# Side-chain replacements in a minibinder against IalB

A surface made largely of strands and loops, rich in acidic and polar side chains with scattered aromatic rings, poses a chemical problem: a binder must make up for the water it displaces from polar groups while finding enough nonpolar surface to pack against. Such was the site on invasion associated locus B (IalB) protein from Alphaproteobacteria.

Target sequence: MTFRILTGLGLGLLAASTAQAEQQYFSYKDWNVQIEAVDTGEDLRITCSMWTGGDGLPTLGLSVSNGDALPPDFFPGVQLTERAVRGHATVLQNDQKVNFVFDDGDSAQATVYADFDEDGFAFAQTNFPLEDNQRVLQAMQRNGQIEIVGTEGTVYTASLSGFTASYRKVAEGCGFPVTGVID

Starting 63-residue minibinder: MRRRRRYLDINMLYNFYYYARRRYGEDADFDTILRAFRRYARRHGFYDDALLYRFLRRQFRRR

Co-folded model of the target and the binder:
């Protein structure tokens, strides 16, 4: 695996300007996409995110930036993300195992990382081994529904309707081929 | 403009951890990997060193 580090020198021409984020939003059936461009003063960072859920529920999705290792060298990981309200714990616990179960019978196991963000809110995210990321993306592309199952039962269910169109948009926005996921 | 956004993405930390294990060896010590992570974090605008440090300590406990 090769990381591509494209950090360039900033031009410095706009020392008086503040960092600005320009955002584009798209919806594809049950999925959402955000393409965000941020002028960091040193380079232009483009971050592409796609997700379903949220609005008080866990979010299922992925995010990449144009400075990351990208397909075909490195496939992004799909994550279920839970964020608790202030003063509360997440339901997902650190080191917990969960299974992503697809309606075609395929499955993949993730491990939970749980911690606190800089504002003190608890969060938890599922993570797959690197070598499983491509297979999970392929399963999400070809299935209509997913169930995420923890030790004491189902923790999340979601529609995969719109995943394929969303993945195409993310790949377009962040400049990588869909090959290996959408063939 | 409130804050310079430094959105935490644990997935990026895992990706770099797996890369670093391949690059510096699976037996590389904590300090070697930590130095590589801090350089990576700086290049990618991840400035929550405390979280980065806790993340790495958790990975090394599992080894």
């Amino acid at each position: 695996m090769t990381f591509r580090i494209l950090t360039g020198l900033g031009l410095g021409l706009l020392a008086a300007s503040t960092a600005q984020a320009e955002q584009q939003y798209f919806s594809y059936k049950d999925w959402n996409v955000q393409i965000e461009a941020v002028d960091t003063g040193e380079d232009l960072r483009i971050t592409c995110s796609m997700w379903t859920g949220g609005d008080g529920l866990p979010t299922l999705g992925l995010s990449v930036s144009n400075g990351d290792a990208l397909p075909p060298d490195f496939f992004p990981g799909v994550q279920l993300t839970e964020r608790a309200v202030r003063g509360h714990a997440t339901v997902l616990q650190n080191d917990q195992k969960v299974n992503f179960v697809f309606d075609d019978g395929d499955s993949a196991q993730a491990t939970v990382y749980a911690d606190f963000d800089e504002d003190g809110f608890a969060f938890a995210q599922t993570n797959f081994p690197l070598e499983d990321n491509q297979r999970v993306l392929q399963a999400m592309q070809r299935n209509g529904q997913i169930e995420i199952v923890g030790t004491e039962g189902t923790v999340y269910t979601a529609s995969l309707s719109g995943f394929t169109a969303s993945y195409r948009k993310v790949a377009e926005g962040c400049g990588f081929p869909v090959t290996g996921v959408i063939d | 403009m409130r804050r310079r956004r430094r959105y935490l993405d644990i997935n990026m930390l895992y990706n770099f951890y797996y890369y670093a294990r391949r690059r510096y060896g699976e037996d590389a010590d904590f300090d070697t990997i930590l130095r590589a992570f801090r350089r990576y974090a700086r290049r990618h605008g991840f400035y929550d060193d405390a979280l980065l440090y806790r993340f790495l300590r958790r990975q090394f406990r599992r080894r």

All structures and binding outcomes here came from computation, and none from experiment. Each variant was compared with the parent sequence, the best design up to that point. Replacements always refer to the binder.

## R43Y

R43Y, in helix 2, reduced predicted binding. Neither the start nor the variant had a reliable pose, so contacts could not explain the effect of trading a positive charge for an aromatic ring.

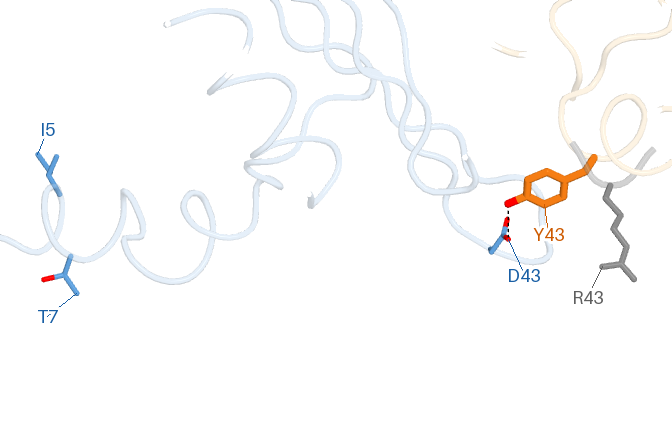
R43Y near target Ile5, Thr7 and Asp43, with the old side chain gray, the new one orange and target residues blue. These views use one predicted model apiece and draw its polar contacts as dashes; the text goes by what most predictions agree on, which may be fewer bonds.

## R22I, R54L and R58S

With R22I in helix 1 and R54L and R58S in helix 3, the variant scored below the parent sequence. Removing three positive charges may have been unhelpful against an acidic target, but the docking remained too uncertain to tell.

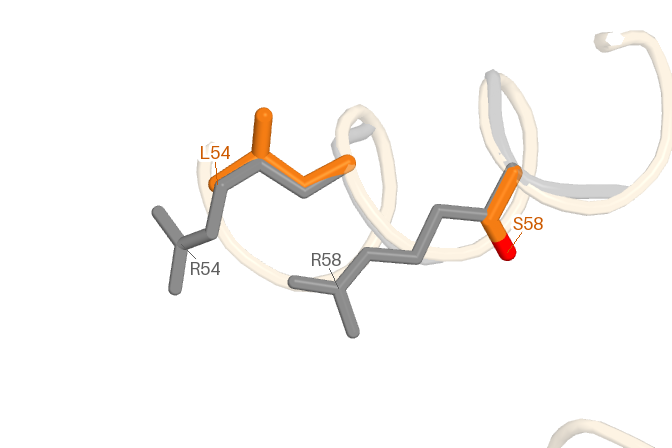
R54L and R58S, with the old binder superposed on the new pose.

## Y18T, L51R and F55L

Combining Y18T in helix 1 with L51R and F55L in helix 3 reduced predicted binding. Two aromatic rings were lost and a leucine became charged, again with no dependable pose to interpret.

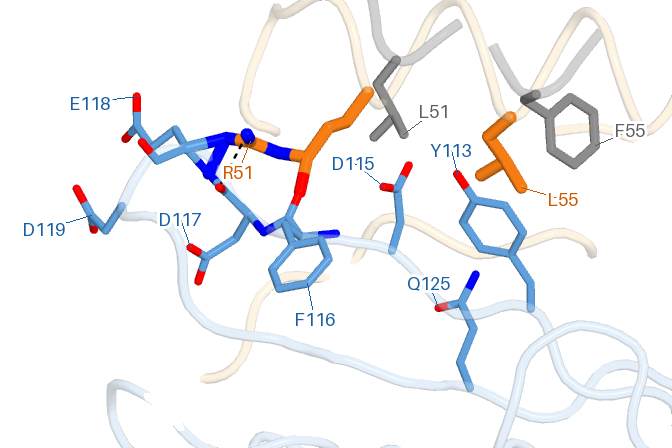
L51R and F55L near target Tyr113, Asp115, Asp117 and Gln125.

## R2Q, N11P and Y14T

R2Q in the N-terminal loop, with N11P and Y14T in helix 1, greatly improved predicted binding. A defined pose emerged: Pro11 packed against target Gly77 and Gln79, Thr14 hydrogen-bonded to target Asn127, and Gln2 only grazed target Thr59. Proline often suits a helix's first turn, and threonine may have fitted where tyrosine was too bulky, though neither was tested alone. This became the parent sequence.

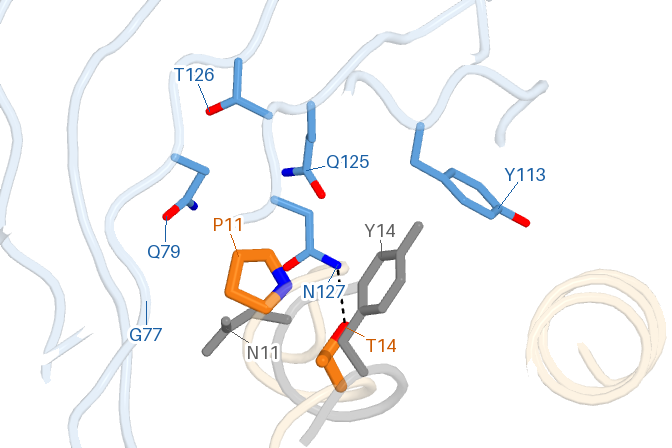
N11P and Y14T beside target Gly77, Gln79 and Asn127.

## R4Y, D9N and Y18Q

The variant carrying R4Y and D9N in the N-terminal loop and Y18Q in helix 1 scored far below the parent sequence. Tyr4 brushed target Ser49, where Arg4 had lacked a consistent partner. Position 9 exchanged its hydrogen bond to target Gln79 for backbone-mediated ones with Ser63 and Gln125, while Gln18 kept the tyrosine's packing on target Phe74 and Leu130. Elsewhere, binder Met12 lost its packing on Ser63 and Val64, and binder Arg43 on Arg45, suggesting a wider shift.

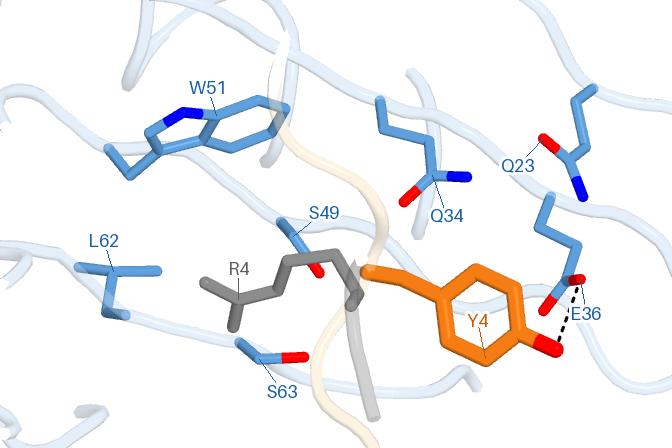
R4Y with target Gln34, Glu36, Ser49 and Trp51.

## H44E

Predicted binding improved with H44E in helix 2. Histidine had packed on target Arg45 and hydrogen-bonded to Ser65 and Asp68. Glutamate kept the Ser65 bond and used its backbone to bond with Arg45, while binder Tyr40 lost its packing on Asp68. A negative charge near Arg45 may have helped, although no salt bridge appeared. Glu44 was carried forward.

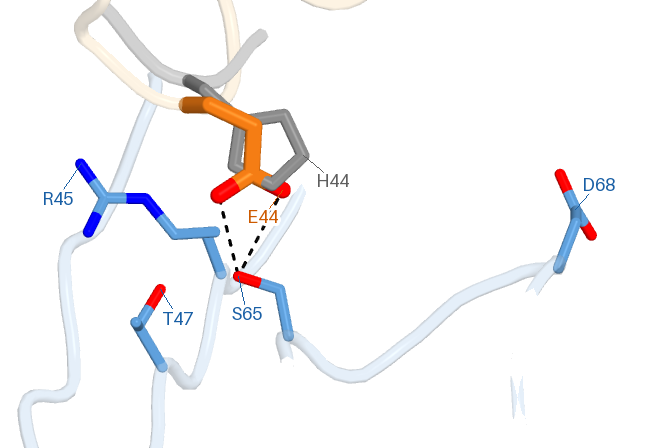
H44E among target Arg45, Thr47, Ser65 and Asp68.

## R4P, D9T and R54F

Together, R4P, D9T and R54F sharply reduced predicted binding. In the parent sequence, binder Arg4 and Arg54 now formed salt bridges with target Glu36 and Asp115, and Asp9 bonded to Gln79. Proline and phenylalanine could not supply those charge pairs, which may be why the variant had no settled pose.

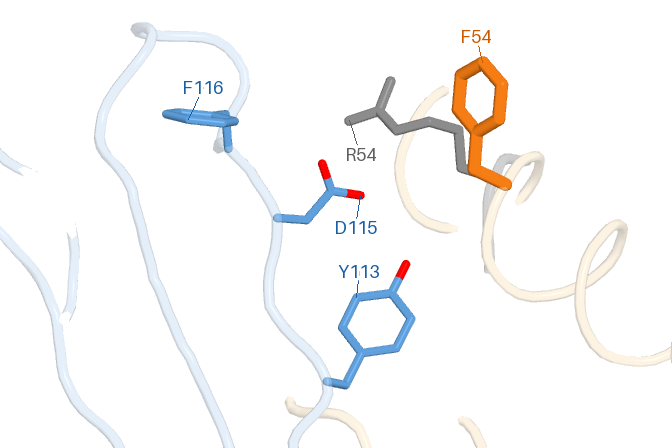
R54F near target Tyr113, Asp115 and Phe116, with the variant superposed on the earlier pose.

## M1W, R43Q and D48R

M1W at the N-terminus, R43Q in helix 2 and D48R in the following loop scored far below the parent sequence, leaving the pose uncertain. Met1 had made a backbone hydrogen bond with target Ala19. Binder Arg43 had formed a salt bridge with target Asp43, packed on Arg45 and hydrogen-bonded to Arg45 and Asn66. Binder Asp48 had bonded to target Glu118's backbone despite their like charges. Any relief of that repulsion was evidently outweighed.

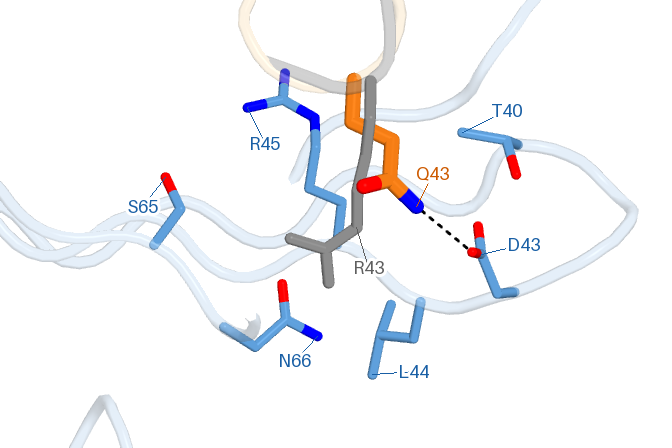
R43Q near target Asp43, Arg45 and Asn66.

## Y18E

Y18E left predicted binding essentially unchanged. Glutamate packed on target Phe74 and Leu130 as tyrosine had, perhaps through its methylene groups, so the ring seemed dispensable. The parent sequence kept Tyr18.

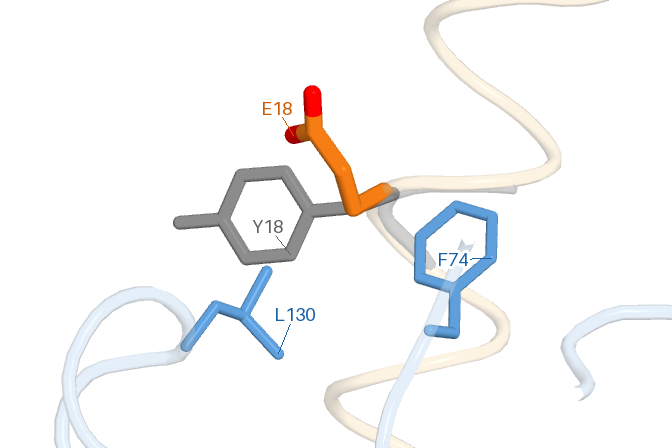
Y18E beside target Phe74 and Leu130.

## R5S, R43K and D48E

Predicted binding fell steeply with R5S, R43K and D48E, and no trustworthy pose remained. Serine could not reproduce the salt bridge from loop residue Arg5 to target Glu118. The other replacements conserved charge, but lysine lacks arginine's array of hydrogen-bond donors and glutamate reaches farther than aspartate. Any of these could have mattered.

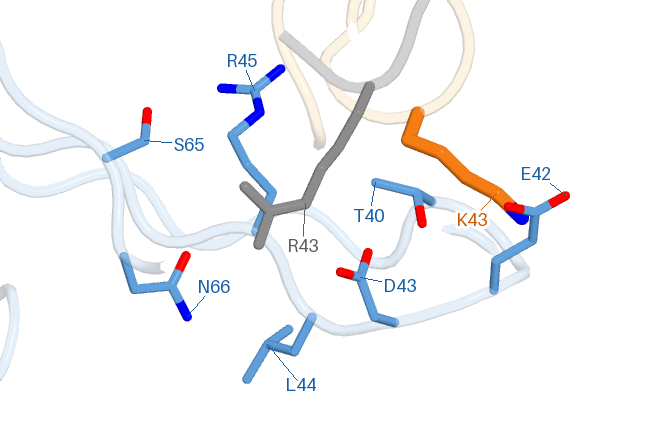
R43K near target Asp43, Arg45 and Asn66, with the variant overlaid on the earlier pose.

## Y19R

On its own, Y19R in helix 1 greatly reduced predicted binding. Tyr19 had hydrogen-bonded to target Asp68 and packed on Asp68 and Phe74. Arginine might have paired with the aspartate, yet the pose became unreliable, suggesting that the ring's fit mattered more than complementary charge.

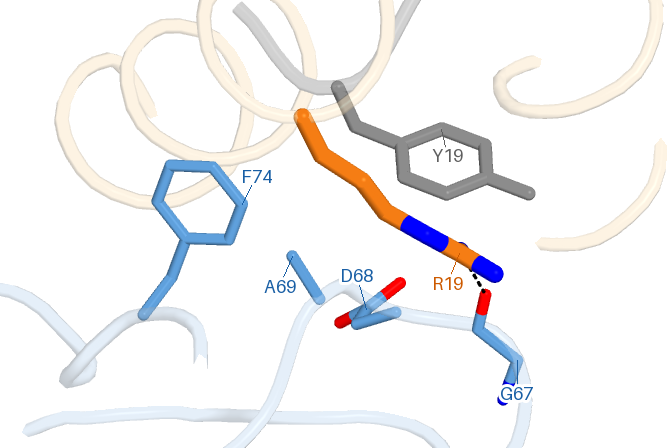
Y19R with target Gly67, Asp68, Ala69 and Phe74.

## N15L, R43Q and R58M

The combination of N15L, R43Q and R58M, one in each helix, scored far below the parent sequence and could not be docked with confidence. Binder Asn15 had packed on target Phe74 and bonded to Phe75's backbone, while Arg58 had bonded to target Asn94 and packed on Tyr113. Leucine and methionine offered packing without those hydrogen bonds, and glutamine removed the charge facing target Asp43. Their separate costs were unresolved.

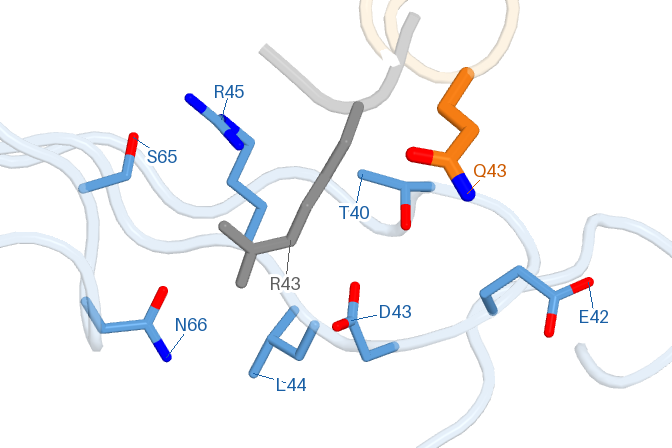
R43Q with target Thr40, Asp43, Arg45 and Asn66.

## R4T, D9E and R54Y

A large reduction in predicted binding followed R4T, D9E and R54Y. The pose was again ill-defined. Although polar, threonine and tyrosine could not form the salt bridges to target Glu36 and Asp115, and lengthening Asp9 may have disturbed its bond to Gln79.

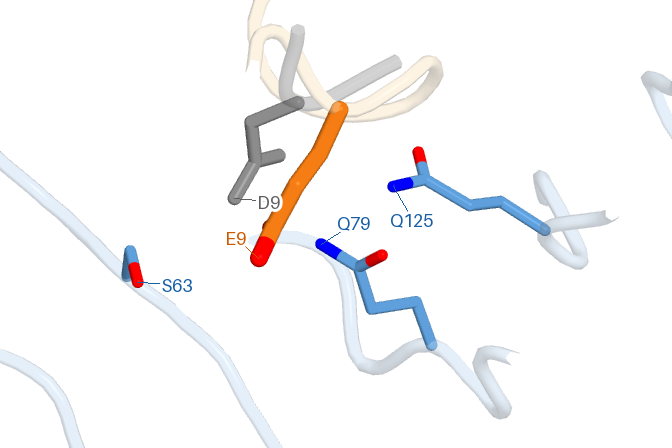
D9E near target Ser63, Gln79 and Gln125, with the variant placed on the earlier pose.

## D9N, F37L and Q59E

D9N, joined by F37L in helix 2 and Q59E in helix 3, improved predicted binding. Asn9 gave up the hydrogen bond to target Gln79 and only skimmed Ser63, Gln79 and Gln125. Positions 37 and 59 had no lasting target contacts before or after. However, binder Tyr40 regained its packing on target Asp68, and Leu51 gained packing on Asp117, so the benefit may have been indirect. All three replacements entered the parent sequence.

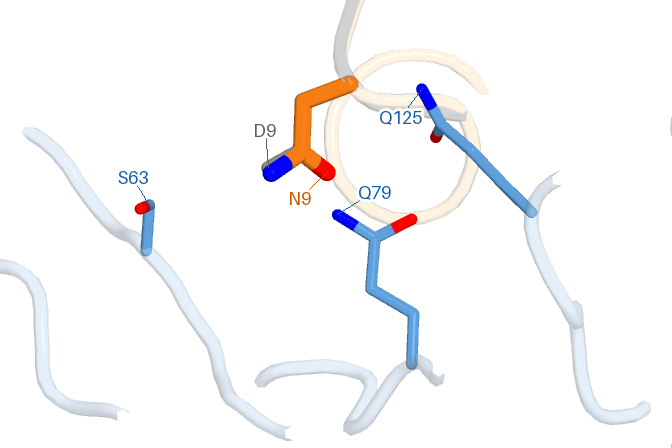
D9N beside target Ser63, Gln79 and Gln125.

## Q2A, R3V and R5K

With Q2A, R3V and R5K, the variant scored about level with the parent sequence. None of the original loop residues held a steady contact by then. Val3 packed on target Thr40, while Ala2 and Lys5 lightly touched Ala19 and Glu118, respectively. The tail appeared tolerant here, and the replacements were not kept.

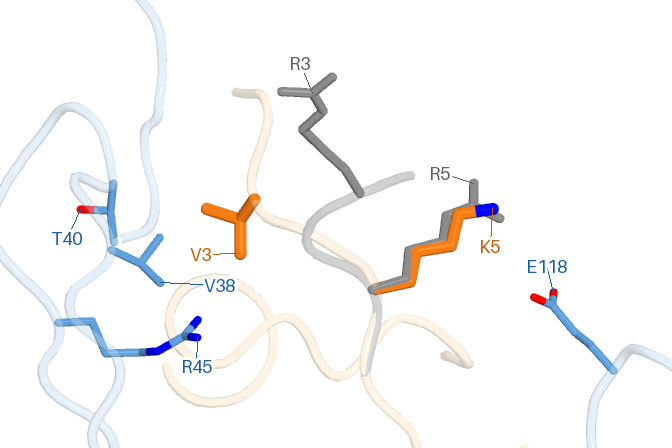
R3V and R5K near target Thr40 and Glu118, with the old binder overlaid on the new pose.

## R22F

R22F in helix 1 reduced predicted binding by a wide margin. Arg22 had packed on target Phe74, but offering a second ring left no credible pose. Arginine's flexibility, or its charge near this acidic loop, may have been important.

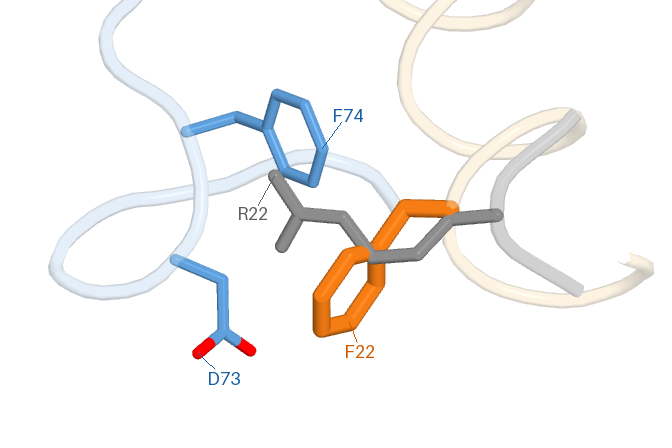
R22F beside target Asp73 and Phe74.

## What the predictions favored

The best design carried R2Q, D9N, N11P, Y14T, F37L, H44E and Q59E. It scored far above the start, with a confidently modelled interface.

Final sequence: MQRRRRYLNIPMLTNFYYYARRRYGEDADFDTILRALRRYARREGFYDDALLYRFLRREFRRR

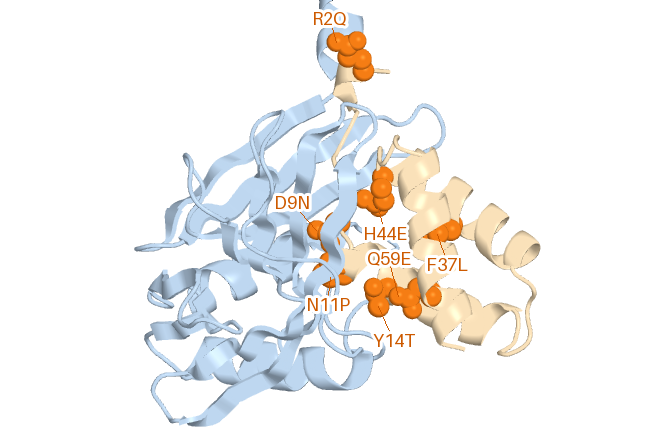
The final complex, with the target pale blue, the binder pale orange and side chains differing from the start as orange spheres.

Along helix 1, the predictions favored compact Pro11 and Thr14, introduced together, against the target's strands and adjoining loop, flanked by nonpolar packing from Ile10 and Met12. Binder Asn15, Tyr18, Tyr19 and Arg22 surrounded target Phe74. Position 18 tolerated glutamate, whereas arginine at 19 and phenylalanine at 22 were each strongly disfavored.

In helix 2, the predictions favored glutamate at 44, bonded to target Ser65, and arginine at 43, paired with target Asp43. In helix 3, Arg54 and Arg58 formed salt bridges with target Asp115, while hydrophobic Leu51 and Phe55 packed on target Phe123 and Tyr113, respectively. Every variant replacing Arg43, Arg54 or Arg58 scored lower, though mostly alongside other replacements. Overall, the predictions favored keeping these arginines and the polar Asn15, and avoiding replacements chosen on charge or hydrophobicity alone.